Nanobody substitutions against a UvrD-like helicase C-terminal domain

This site asked a binder to cover a largely hydrophobic helical surface, satisfy the backbone of an exposed strand, and accommodate charged side chains around both. The target was a UvrD-like helicase C-terminal domain-containing protein from Acidimicrobiales. All structures and binding outcomes here were computed from modelled interfaces, not measured.

Target sequence: MTDEQSEKLDGLAEVVRSELDAVGAGNLAVIAADSQAEDIEGALERAGVEFGRPTRRGLDARVTVVPVGLVKGLEVDGAIVVEPARILREQAQGMRALYVALTRATKRVAVVHVEPLPAALCD

Starting nanobody: QLQLVESGGGLVQAGGSLRLSCTASGSTDNMGWFRQGPGKEREFVAYISGSGSSTFYADSVKGRFTISRDNAKNTLYLQMNSLKSEDTAVYYCAAIKFSGNYAENVWGKGTRVTVSS

Predicted starting complex, target first:
């Protein structure tokens, strides 16, 4: 992980806090490529942000780190999608996974990224 | 506020074709089609970029469905050929717009497609 990527992930906690304020009493998913979920958890832990993982009964915590492979069927009050380009590149059926993640919350989804957004999302 | 209205749904025989339309009340960026079959979760069908230059399809519809758009008319299309009973669903149009560090989602109310055997 580059220094720029590490700094951006350290900034994730501020985005989490901002999005928690926006959802009020609701819940928030932090969605990333399956291979990145552990790095996300580490960044939130270093910043003192409490988080959980998905359970069979749904989301037990205000903030849940969700590997994108587990996002199907999940509906949350708010979401943060980390590194759309990485999701597109690394996941099976990457564009499908990305669009499912981007549509998990009913209104909007925050996006945190160091890599440029995929051209398919920006034109 | 942006509104999306789907049309073109109906009853069609297996093997047949149908064209769905989605008219937006204003200009849009990225758009897509999703569907929800009876008792199933909403699933991705197809995506098209704002300019129309990039498209992607779910494996289950690839080769049979074609997504397109006419930006002068603010209208998104889904041409569905070789329809199967598995394609029976309510089809939803969605617009996804990136604004700074956010993706904003707008959904239509859906149009029902029933494929009879």

Numbering is sequential along each chain and follows no antibody scheme. In the starting model, binder F34, F44, Y47, I96 and W107 gathered around target Y99 and T103. Binder N101, A103 and N105 paired with the target backbone at V111, V109 and K107, while the binder loop around S51 hydrogen-bonded to target D123. Each design was made from, and compared with, the best so far, called the incumbent.

1. E104T and N105P came together. Binder E104 had grazed target K107 and R108, while N105 had rested on target T103 and hydrogen-bonded to the backbones of L102 and K107. The modelled interface improved, and this design became the incumbent. T104 made no steady contact and P105 kept only T103, while binder N30 traded packing against target L121 for packing and a hydrogen bond with Y99. Proline cannot donate a backbone hydrogen bond but may have compensated by stiffening the loop, although neither substitution was tested alone.

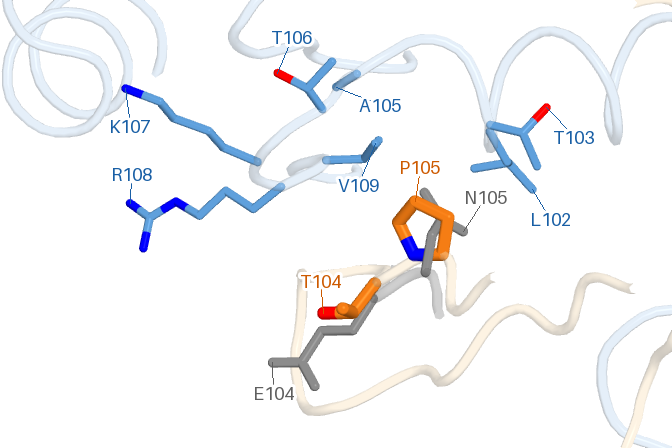
E104T and N105P near target T103, K107 and R108, with old side chains gray, new ones orange and target residues blue. In every panel, a dashed line is a polar contact in that particular model; the text counts only contacts that most of the models share.

2. Y102N replaced a binder tyrosine that hydrogen-bonded to target E19 and lay across E19, R108 and A110. Predicted affinity decreased. The asparagine only brushed that patch, probably because it was too short to replace either the ring's surface or the hydroxyl's reach.

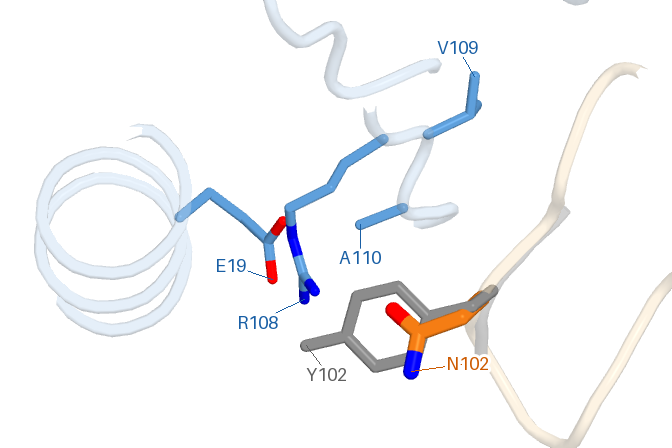
Y102N beside target E19, R108 and A110.

3. N30L and I96L altered two binder neighbours of target Y99. N30 had hydrogen-bonded to it and to the target L121 backbone, and I96 had contacted target Y99, L102 and T103. Computed binding went down. L30 touched Y99 without either hydrogen bond, L96 retained only L102, and binder Y47 and D59 also lost hydrogen bonds. Lost polarity, altered branching or both could have been responsible.

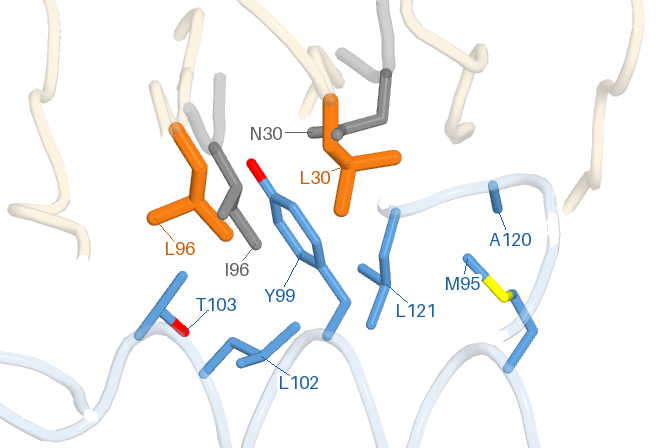
N30L and I96L around target Y99, L102, T103 and L121.

4. A103K lengthened a binder residue whose backbone paired with target V109. The modelled interface deteriorated sharply. No reliable pose emerged, but a long, charged side chain plausibly fitted poorly beside the hydrophobic residues along this strand.

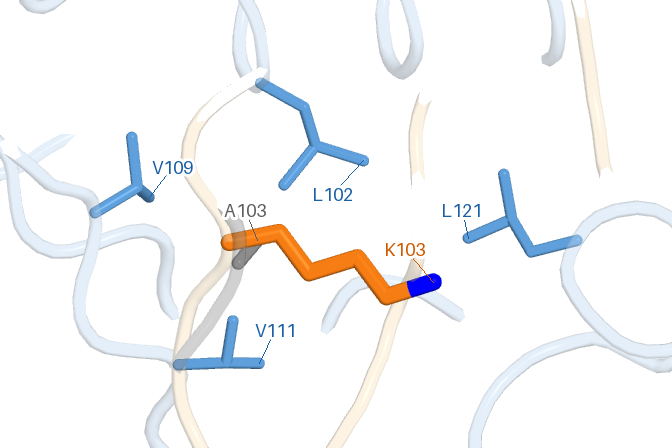
A103K laid onto the incumbent's pose, near target L102, V109, V111 and L121.

5. S51D exchanged a binder serine that hydrogen-bonded to target D123 through both backbone and side chain. Predicted affinity decreased greatly. The complex could not be modelled with confidence, and repulsion between neighbouring carboxylates was a likely cause.

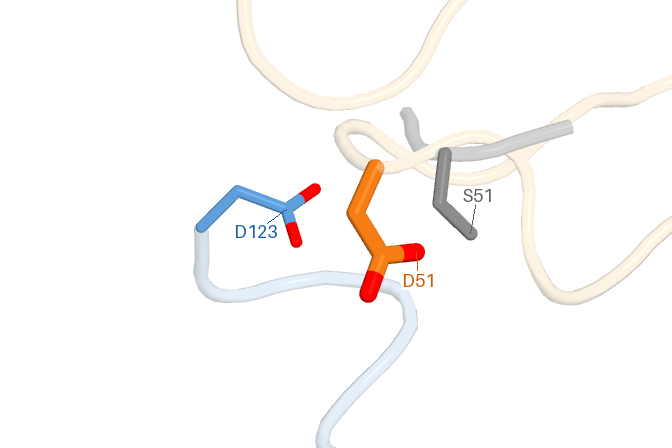
S51D next to target D123.

6. G32Y placed a ring where the binder's glycine had only skimmed target Y99. It was predicted to impair binding severely. The nanobody's placement became uncertain, suggesting that there was little room for a side chain here.

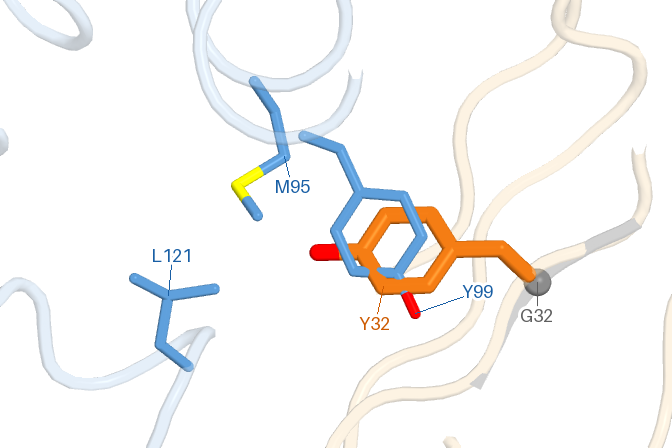
G32Y overlaid on the incumbent's pose, with target M95, Y99 and L121.

7. A94M and N101W changed a binder alanine marginally in contact with target Y99 and an asparagine paired by its backbone with target V111. Computed binding went far down. With no trustworthy pose to inspect, added bulk at either position remained a possible explanation.

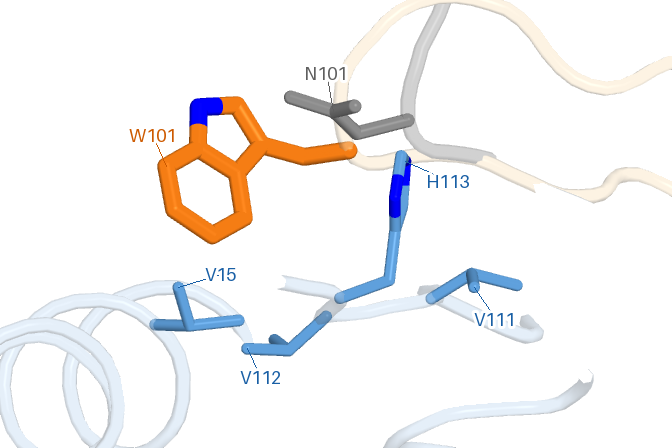
N101W near target V15, V111 and H113.

8. A95F enlarged the next binder alanine, also at the fringe of target Y99. Predicted affinity decreased steeply, leaving no dependable model of the complex. The ring may have disturbed the nanobody's own packing at the base of its long binding loop.

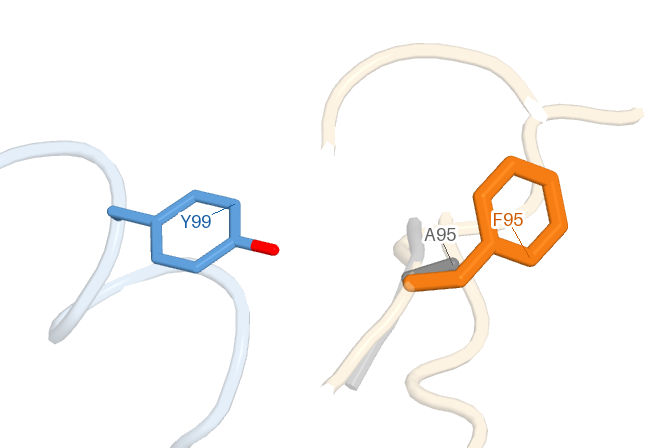
A95F beside target Y99.

9. F98V and N101S shortened two binder residues, the first nestled against target L117 and L121, the second paired with the target V111 backbone. The modelled interface deteriorated greatly, and no convincing pose was found. Valine may have underfilled the hydrophobic patch, but its effect could not be separated from the serine's.

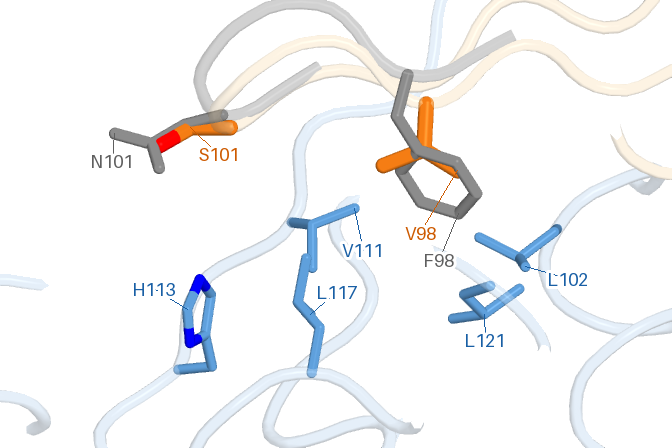
F98V and N101S with target V111, L117 and L121.

10. G32D and Y102F added a charge to the binder near target Y99 and removed the hydroxyl that bonded to target E19. Together they were predicted to impair binding heavily. The new contacts could not be established. Crowding at binder position 32 would agree with G32Y, though the missing hydroxyl may also have mattered.

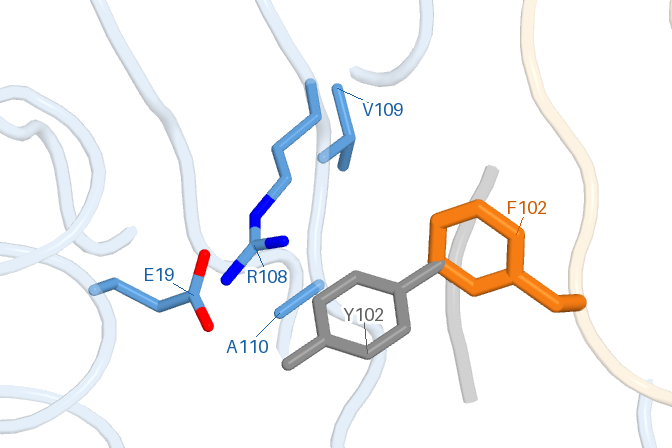
Y102F superimposed on the incumbent's pose, by target E19, R108 and A110.

11. M31Y replaced a binder methionine in glancing contact with target Y99. Computed binding went up, and the substitution was carried forward. The tyrosine touched Y99 just as lightly, while binder D29 gained contact with target C122. Direct contacts did not explain the gain, which might have reflected a shift in the loop.

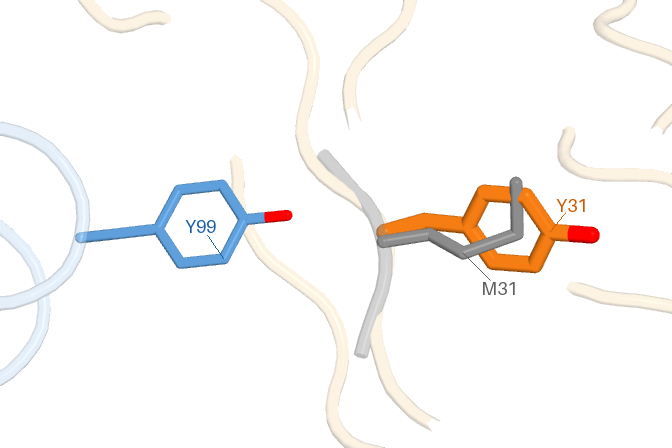
M31Y near target Y99.

12. G32M altered the binder glycine, whose backbone now hydrogen-bonded to target Y99. A large decrease in predicted affinity followed, with no well-defined binding geometry. Since even a flexible side chain fared as the ring had, the close approach to Y99 probably depended on glycine's small size.

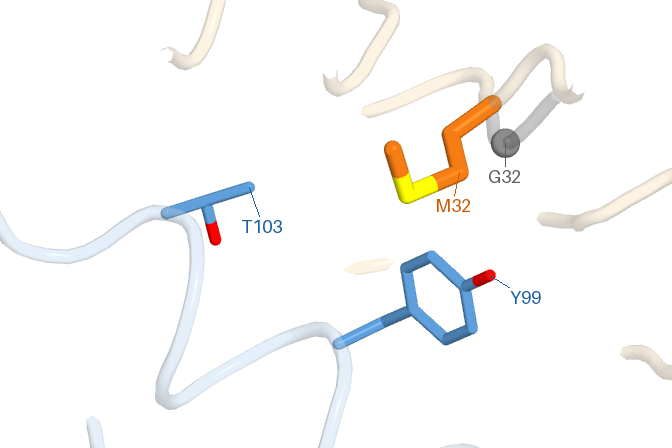
G32M beside target Y99 and T103.

13. F56A removed a binder ring that leaned on target M95. The modelled interface improved greatly, making this the incumbent. A56 scarcely reached target R96, but binder D59 gained a salt bridge to that arginine, and binder D29 and N30 gained packing against target D123 and L121, respectively. The ring may have prevented the surrounding surface from seating closely.

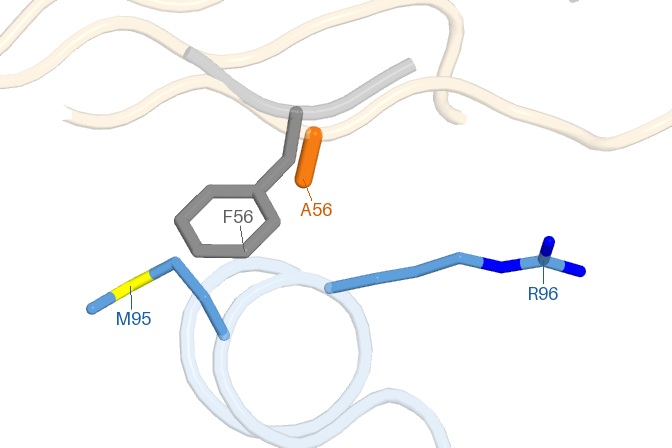
F56A with target M95 and R96.

14. N30L, this time alone, replaced the binder asparagine that hydrogen-bonded to target Y99 and the L121 backbone. It was predicted to impair binding. Leucine still lay against both residues but bonded to neither, and binder D29 lost its packing with target C122 and D123. The position seemed to need a polar group as well as a matching size.

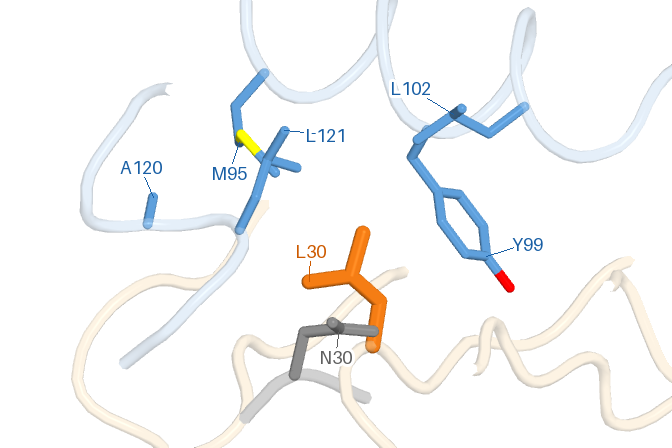
N30L among target Y99, A120 and L121.

15. Y47L exchanged a binder tyrosine that covered target M95 and Y99 and hydrogen-bonded to the target A120 backbone. Computed binding went down substantially. Leucine preserved the packing partners, but the hydrogen bond disappeared, as did the salt bridge from binder D59 to target R96. Hydrophobic contact alone was apparently insufficient.

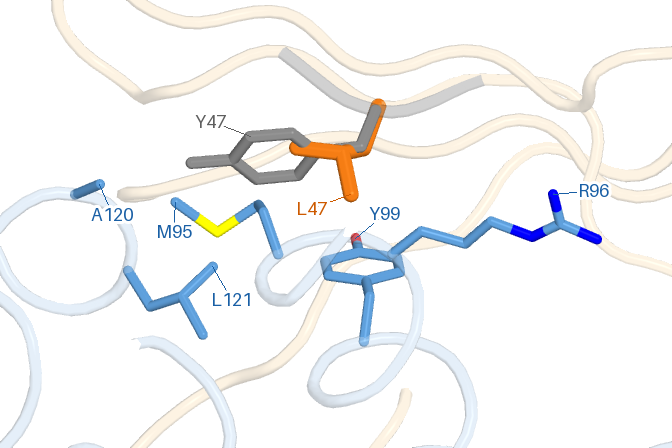
Y47L near target M95, R96, Y99 and A120.

16. F98Y and Y102D changed two binder aromatics. F98 had sat against target L117, L121 and C122, and Y102 by now hydrogen-bonded to both target E19 and R108. The modelled interface deteriorated severely, with no credible pose. A hydroxyl in a nonpolar patch and a carboxylate near E19 were both plausible liabilities.

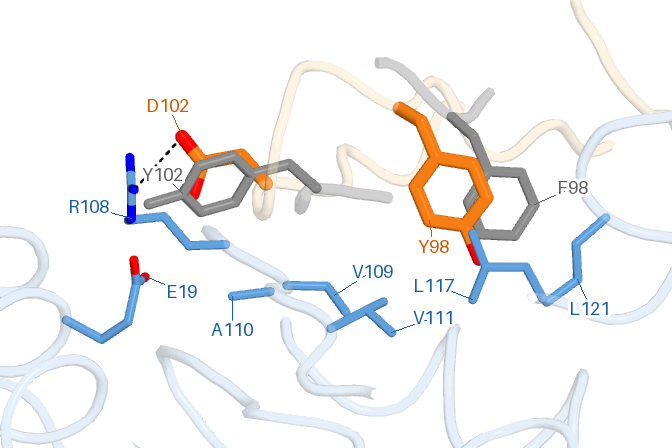
F98Y and Y102D with target E19, R108, L117 and L121.

17. S51H and N101L replaced a binder serine now only loosely touching target D123 and the asparagine paired with target V111. Predicted affinity decreased. H51 settled against D123 and L101 retained the backbone hydrogen bond, so the contacts offered no clear explanation.

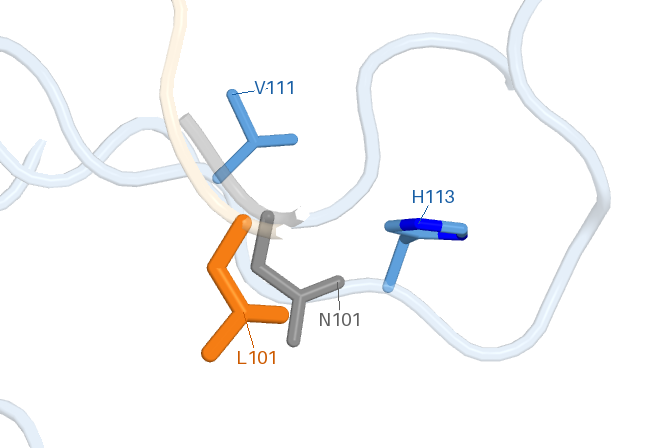
N101L beside target V111 and H113.

18. Y47P put proline in place of the binder tyrosine spanning target M95, Y99 and A120. Computed binding went down markedly. Proline still touched M95 and Y99 but, like leucine, made no hydrogen bond to A120. That shared loss probably contributed, and proline may also have strained the nanobody's strand.

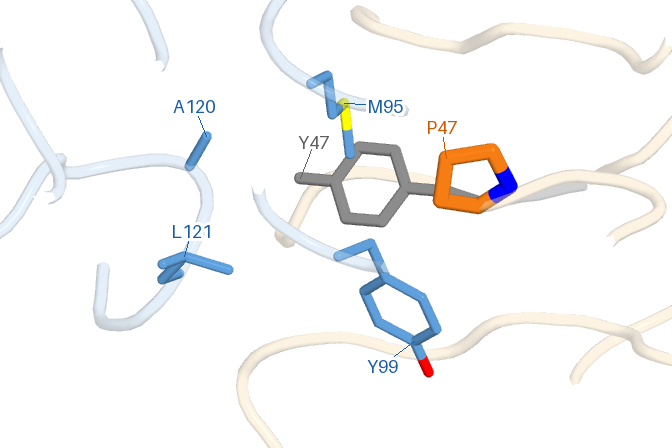
Y47P with target M95, Y99 and A120.

19. F98L and Y102Q removed the binder rings lying on target L117, L121 and C122 and on target E19, R108 and A110, respectively. The pair was predicted to impair binding. L98 kept only L121, and Q102 made faint contacts without the former hydrogen bonds. Reduced coverage of either patch could have accounted for the decline.

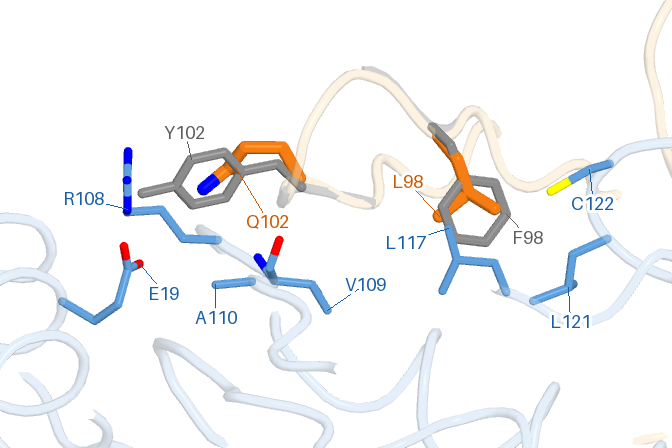
F98L and Y102Q near target E19, R108, L117, L121 and C122.

The best overall was design 13, carrying M31Y, F56A, E104T and N105P. Its interface was modelled with confidence, and its predicted affinity was far above that of the start.

Final nanobody: QLQLVESGGGLVQAGGSLRLSCTASGSTDNYGWFRQGPGKEREFVAYISGSGSSTAYADSVKGRFTISRDNAKNTLYLQMNSLKSEDTAVYYCAAIKFSGNYATPVWGKGTRVTVSS

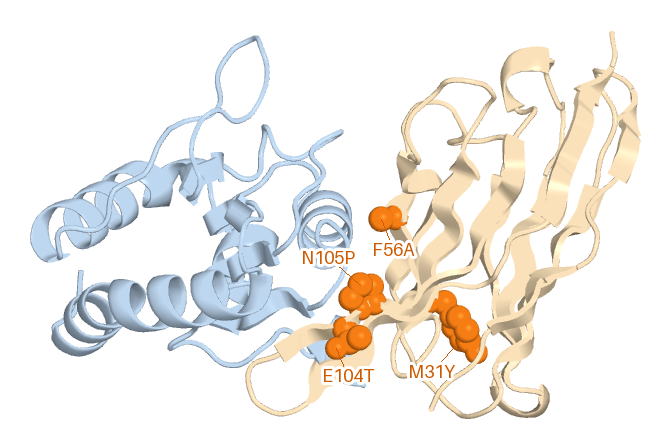
The final complex, with the target pale blue, the binder pale orange and side chains that differ from the start as orange spheres.

Around target Y99 and the A120–L121 backbone, the predictions favored binder residues that both packed and hydrogen-bonded, namely asparagine at 30 and tyrosine at 47, with glycine at 32 leaving room. Binder F34, F44, I96 and W107 supplied the surrounding hydrophobic cover, though none was varied alone. Along the target strand, they favored backbone pairing through binder 101 and 103, a small side chain at 103, and tyrosine at 102 reaching target E19 and R108. Phenylalanine at binder 98 appeared to suit target L117 and L121, on the evidence of paired substitutions only.

At the margins, the predictions favored tyrosine at binder 31, the T104–P105 pair, and alanine at 56, which came with a salt bridge from binder D59 to target R96. They argued against bulk at binder 32 or 95, lysine at 103, an acid at 51 facing target D123, and nonpolar replacements that gave up the hydrogen bonds of binder 30 and 47.